# Fitting a nanobody to the endoribonuclease YoeB

Target, bacterial YoeB: MAMKAAKKLADGMRGGKKMIFTEQAFDEYQYFLTQDPKTIKKINKLLKEVFRTPFEGTGKPELQAGLDGGWSRRIDSANRMIYFPEGNGDVTIAQLRYHYMKSMTS

Starting nanobody (VHH): QVQLQESGGGLVQAGGSLRLSCAASGSILSIYFTGWYRQAPGKQRELLASINSKGDTGYADSVKDRFTISRDNAKNTVYLQINSLKPEDTAVYYCNSLIRDSDGRLRSYWGQGTQVTVSS

Backbone model:
């Protein structure tokens, strides 16, 4: 009885994780918000997935060896989401625009 | 206290070359990648070339035969060699680096830009 209630309370108090945008990622989010409503819908879906399940989901989550702990997800043919799951459960969104290098794994 | 500083811009005649430099200074733990961008008046900033911590490089199609990105890890400096310059390459050139500074925060940094002007 008490153990079940404590577990339920602890589960309900699970939180405090943050999704952190670098200044560049935030500027790029605003760019898509004003200039490309189709792409912003995909970005919002990916952000939700990255926050909840950073290592799996849509957009082919890939660990990028050249980023030392950085991950990518495909937004579209031209753009990748670059993000860093932090050791405390937070996730930093580093970039949203461009497919820089076209191959991070060359 | 991390700063990026571009240098190497200037006035050059069409067909000429310049080497741009992007020097990073301050309390840096890691530099994950650096990109060179340019912005002409009234245009959006565009990515030209990038290099990551492993030395992998990428180029925009419009410049890949004329521009070469490289780095000197000992100096925390990234270079952009820009050859066969055309008047349409006239722009302010910026570098941007994704850096984890010494307090552990991951941030993007921009330099102040260096002007490249190509006369016909």
């Amino acid at each position: 009885m008490a153990m079940k209630a404590a577990k339920k309370l602890a589960d309900g108090m699970r939180g405090g994780k943050k999704m952190i945008f670098t200044e560049q990622a935030f500027d790029e989010y605003q760019y898509f918000l004003t200039q490309d409503p189709k792409t912003i819908k995909k970005i919002n879906k990916l952000l939700k997935e990255v926050f909840r399940t950073p290592f799996e989901g849509t957009g082919k989550p890939e660990l990028q060896a050249g980023l030392d702990g950085g991950w990518s997800r495909r937004i579209d043919s031209a753009n990748r989401m670059i993000y860093f799951p932090e050791g405390n459960g937070d996730v930093t969104i580093a970039q949203l625009r461009y497919h820089y290098m076209k191959s991070m794994t060359s | 206290q991390v700063q990026l500083q571009e240098s190497g811009g200037g006035l050059v005649q069409a067909g000429g070359s310049l080497r741009l430099s992007c020097a990073a200074s301050g309390s840096i733990l890691s530099i994950y990648f650096t990109g060179w961008y340019r912005q002409a008046p009234g245009k959006q900033r565009e990515l030209l070339a990038s290099i990551n911590s492993k030395g992998d490089t990428g180029y925009a199609d419009s410049v890949k035969d004329r521009f070469t990105i490289s780095r000197d890890n000992a100096k925390n400096t990234v270079y952009l060699q820009i050859n066969s310059l055309k008047p349409e390459d006239t722009a302010v050139y910026y570098c941007n680096s994704l850096i984890r500074d010494s307090d552990g925060r991951l941030r993007s940094y921009w330099g102040q830009g260096t002007q490249v002007t190509v006369s016909s």

The site on YoeB spanned strand residues such as F84, E86, T92, A94 and Q95, a helical Q24, the stretch from A65 to D68, and a loop carrying Y98 and Y100. The nanobody met it with all three CDRs and part of its framework. Residues are numbered sequentially along each chain, without an antibody numbering scheme.

The structures and binding effects described here, however plausible, were computed and not measured. Each mutant was made from the running best and compared with it.

## CDR3 and the target's strands

L106A, in CDR3, made predicted binding much weaker. Leucine had rested against the target's F84 and T92, and with alanine the model could not place the nanobody reliably. A methyl group was probably too short to cover that surface.

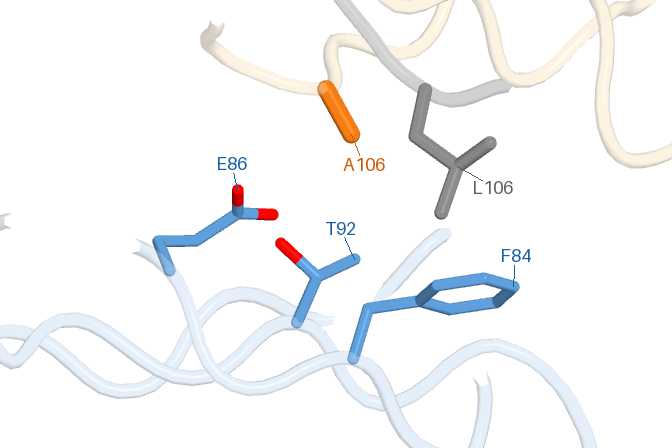
L106A near target F84, E86 and T92, with the old side chain gray, the new one orange and target residues blue. Each close-up shows one of several predicted models, with close polar atoms joined by dashes; the description keeps to bonds found in a majority of the models.

L106I strengthened predicted binding and became the running best. Isoleucine met the same target residues, F84 and T92, so the contacts alone did not explain the gain. Its branch, nearer the backbone, may have fitted the surface better.

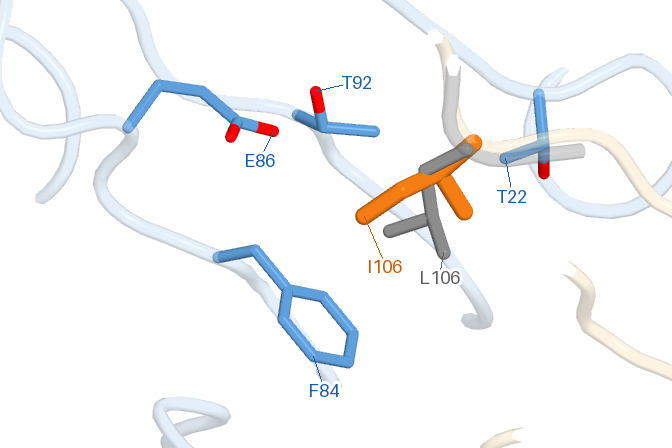
L106I beside target T22, F84, E86 and T92.

## CDR2 and the target's Y100 loop

With S50Y, the nanobody was less likely to bind, by the model. In the running best, this CDR2 serine hydrogen-bonded to the backbone of target Y100. Tyrosine gave up that bond and lay against target M101, apparently a poor trade for a small hydroxyl group close to the main chain.

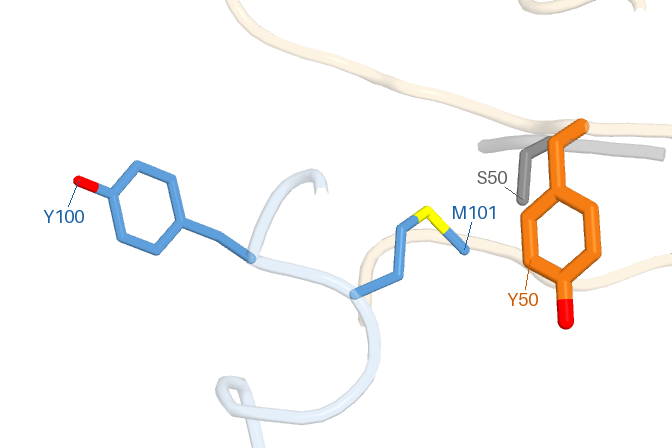
S50Y with target Y100 and M101.

## Around the target's Q24

N96I, in CDR3, weakened predicted binding. Asparagine had formed a hydrogen bond with target Q24, whereas isoleucine only grazed it. A hydrocarbon side chain cannot hydrogen-bond to a glutamine amide, which probably accounted for the loss.

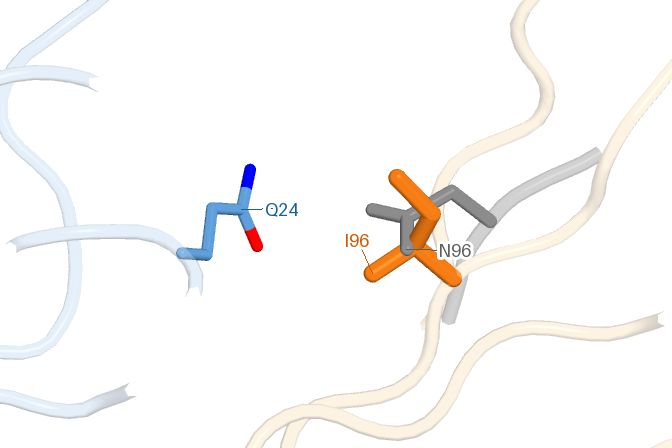
N96I opposite target Q24.

Predicted binding fell sharply with S108P, also in CDR3. Proline touched target T22 and Q24 but lacked serine's hydrogen bond to Q24. Its ring also restricts the backbone, which may have added to the cost.

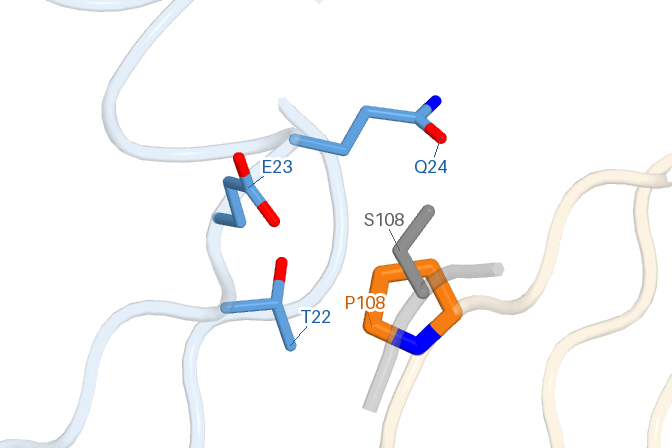
S108P near target T22, E23 and Q24.

## CDR1 and CDR2 at Q95 and G66

F33Y, in CDR1, left predicted binding about the same and was not kept. Phenylalanine had leaned on target Q95; tyrosine hydrogen-bonded to it and contacted target Y100. A hydrogen bond also appeared between the backbone of framework R45 and target Y98. New hydrogen bonds need not bring a net gain, since polar groups must shed water to form them.

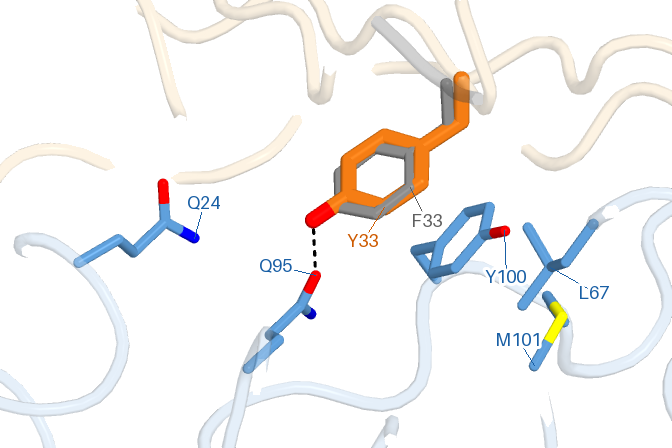
F33Y among target Q24, L67, Q95, Y100 and M101.

S53L, in CDR2, made no real difference to predicted binding. Serine had bonded to the backbone of target G66 through both its hydroxyl and its own backbone. Leucine kept the bond between backbones and added a contact with target D68.

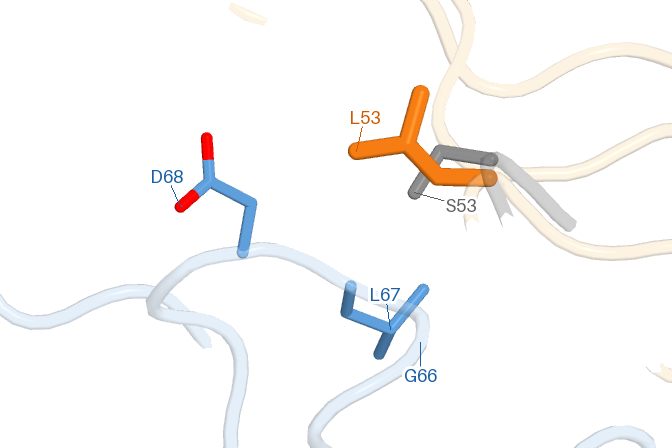
S53L beside target G66, L67 and D68.

Predicted binding was also essentially unchanged by S53G. Glycine lost the hydrogen bonds to target G66 and hardly reached it, while the bond from binder R45 to target Y98 reappeared. With both a larger side chain and none at all tolerated, position 53 seemed to contribute little. Serine stayed.

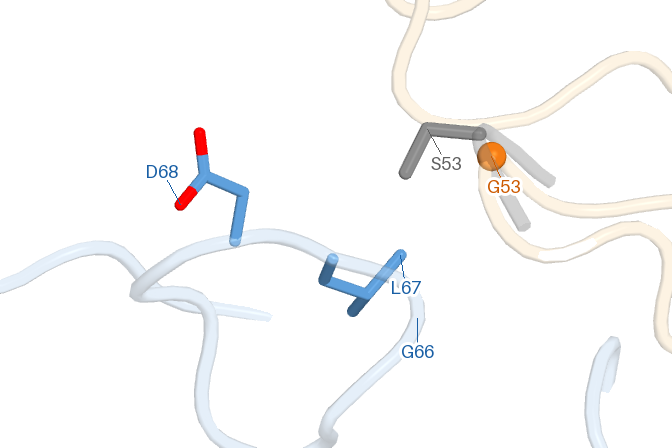
S53G beside target G66, L67 and D68.

## The surface around the target's F84

L98Y, in CDR3, left the nanobody far less likely to bind, by the model. Leucine had nestled against target F84 and A94, and the mutant yielded no dependable binding arrangement. A longer, rigid ring with a polar tip may not have fitted that nonpolar space.

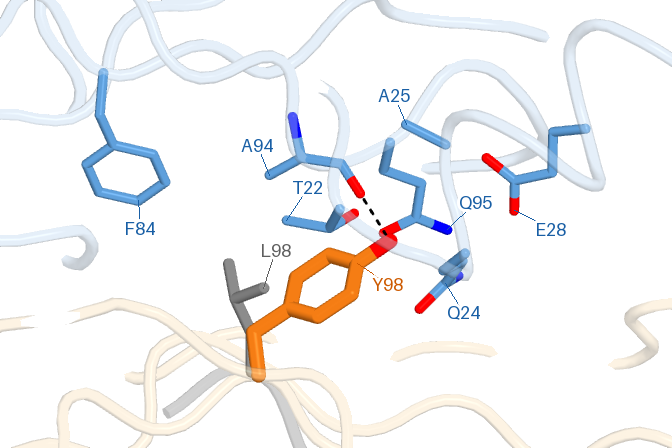
L98Y among target T22, Q24, A25, E28, F84, A94 and Q95.

I106V held predicted binding roughly level, so isoleucine remained. The shorter valine still met target F84 but no longer reached T92, and the bond from binder R45 to target Y98 turned up again. This suggested that covering F84 mattered more than reaching T92, and that branching near the backbone suited the position.

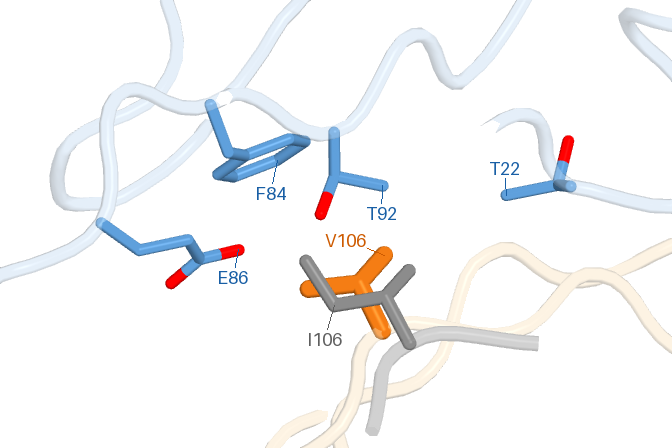
I106V near target T22, F84, E86 and T92.

## CDR2 between the target's G66 and M101

Predicted binding was weaker with N52Y. Asparagine had touched target G66 and M101; tyrosine kept both and also reached target L67 and Y98. The contacts did not explain the loss, although the ring may have crowded its surroundings. Touching more of a target does not guarantee a better fit.

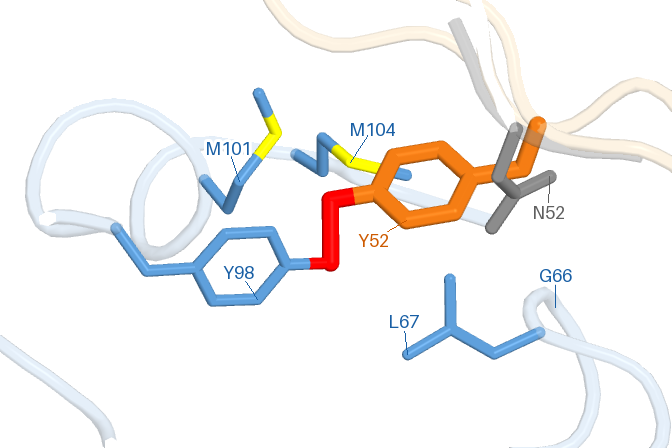
N52Y among target G66, L67, Y98, M101 and M104.

## CDR3 near the target's E86

I106E greatly weakened predicted binding. Where isoleucine had covered target F84 and T92, glutamate left the model without a convincing complex. A carboxylate is costly to bury against an aromatic ring, and the nearby target E86 may also have repelled it.

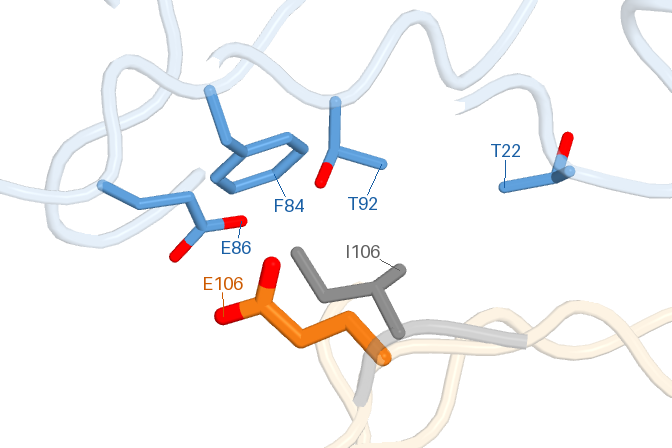
I106E laid onto the earlier design's pose, with target T22, F84, E86 and T92.

R100E, too, made the nanobody much less likely to bind, by the model. The binder's arginine had formed a salt bridge with target E86, and no reliable placement emerged for the mutant. Reversing the charge presumably turned an attraction into a repulsion.

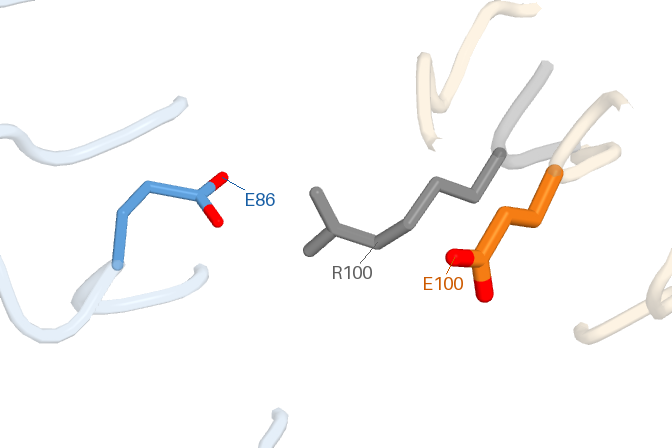
R100E laid onto the earlier design's pose, opposite target E86.

## CDR3 and CDR1 at Q24 and Q95

S108L produced a large drop in predicted binding. Leucine touched target Q24 but could not reproduce serine's hydrogen bond. Binder N96 also lost its bond to Q24, and binder F33 lost contact with target Q95, suggesting that the bulkier side chain disturbed the surrounding interface.

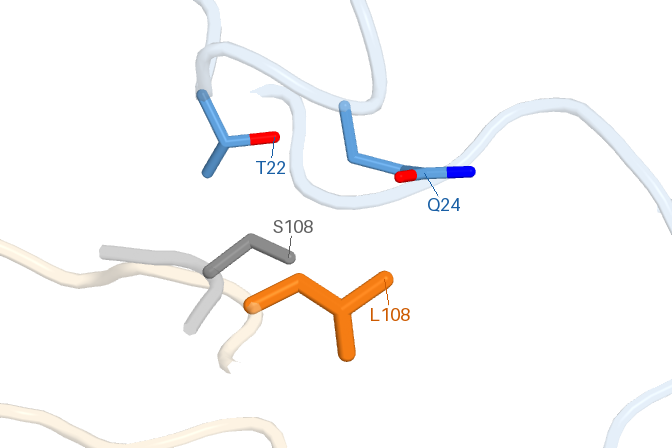
S108L against target T22 and Q24.

With F33L, predicted binding was stronger, and this mutant, which retained L106I, became the running best. Phenylalanine had contacted target Q95, whereas leucine settled against target Y100. Tyrosine had also reached Y100 without benefit, so that contact alone was not the explanation. A smaller, more flexible side chain may have fitted more comfortably than either ring.

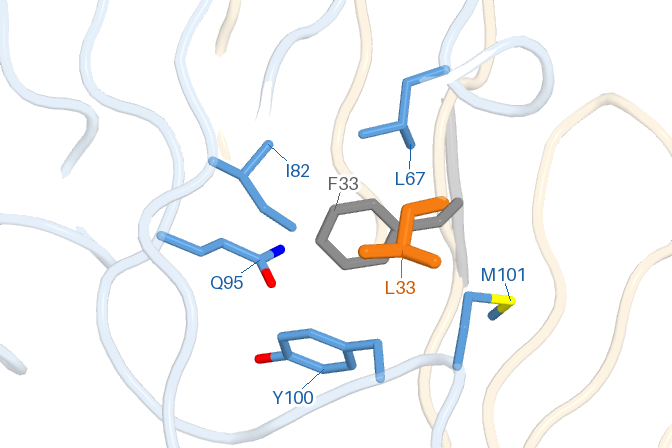
F33L among target L67, I82, Q95, Y100 and M101.

S108T had no appreciable effect on predicted binding and was not carried forward. Serine had touched and hydrogen-bonded to target Q24; threonine bonded to that residue's backbone and contacted both Q24 and target T22. Set beside proline and leucine, this pointed to a preference for a small side chain bearing a hydroxyl.

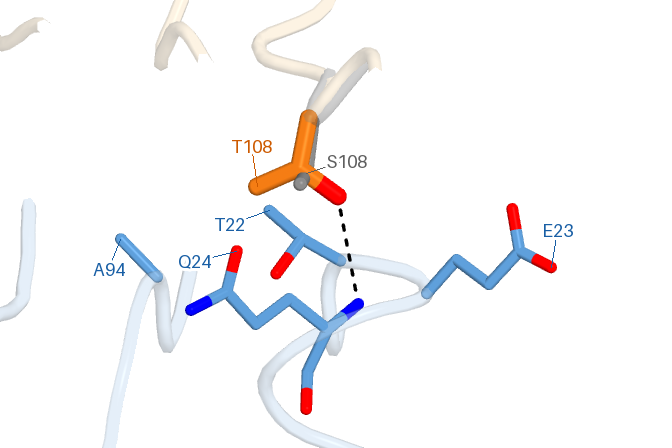
S108T near target T22, E23, Q24 and A94.

## The resulting complex

The best design overall carried L106I and F33L. Its predicted binding was far stronger than that of the starting nanobody, and the model was confident of its interface.

Final nanobody: QVQLQESGGGLVQAGGSLRLSCAASGSILSIYLTGWYRQAPGKQRELLASINSKGDTGYADSVKDRFTISRDNAKNTVYLQINSLKPEDTAVYYCNSLIRDSDGRIRSYWGQGTQVTVSS

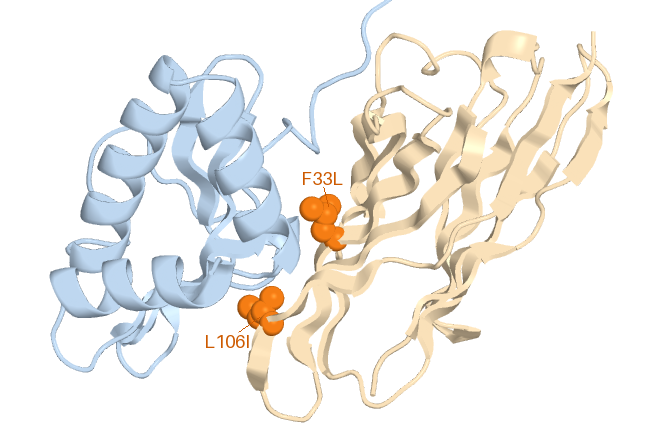
The whole final complex, with the target pale blue, the binder pale orange and the side chains that differ from the start as orange spheres.

## What YoeB wants from a binder

The predictions favored medium-sized aliphatic side chains over the target's F84: leucine at binder position 98, and isoleucine or valine at 106. They also favored leucine over an aromatic ring at binder position 33, next to target Y100.

For the polar contacts, the model preferred arginine at binder position 100 opposite target E86, asparagine at 96 and serine or threonine at 108 for target Q24, and serine at 50 for the backbone of target Y100. Binder position 53 was tolerant. Binder Y32, Y37 and L47 also lined the interface but were never varied.

The changes to avoid, by these predictions, were alanine at binder position 106, a negative charge at 100 or 106, nonpolar replacements for the partners of target Q24, and tyrosine at binder positions 50, 52 or 98. Modelled binding improved through modest reshaping of hydrophobic side chains, with the polar partners left in place.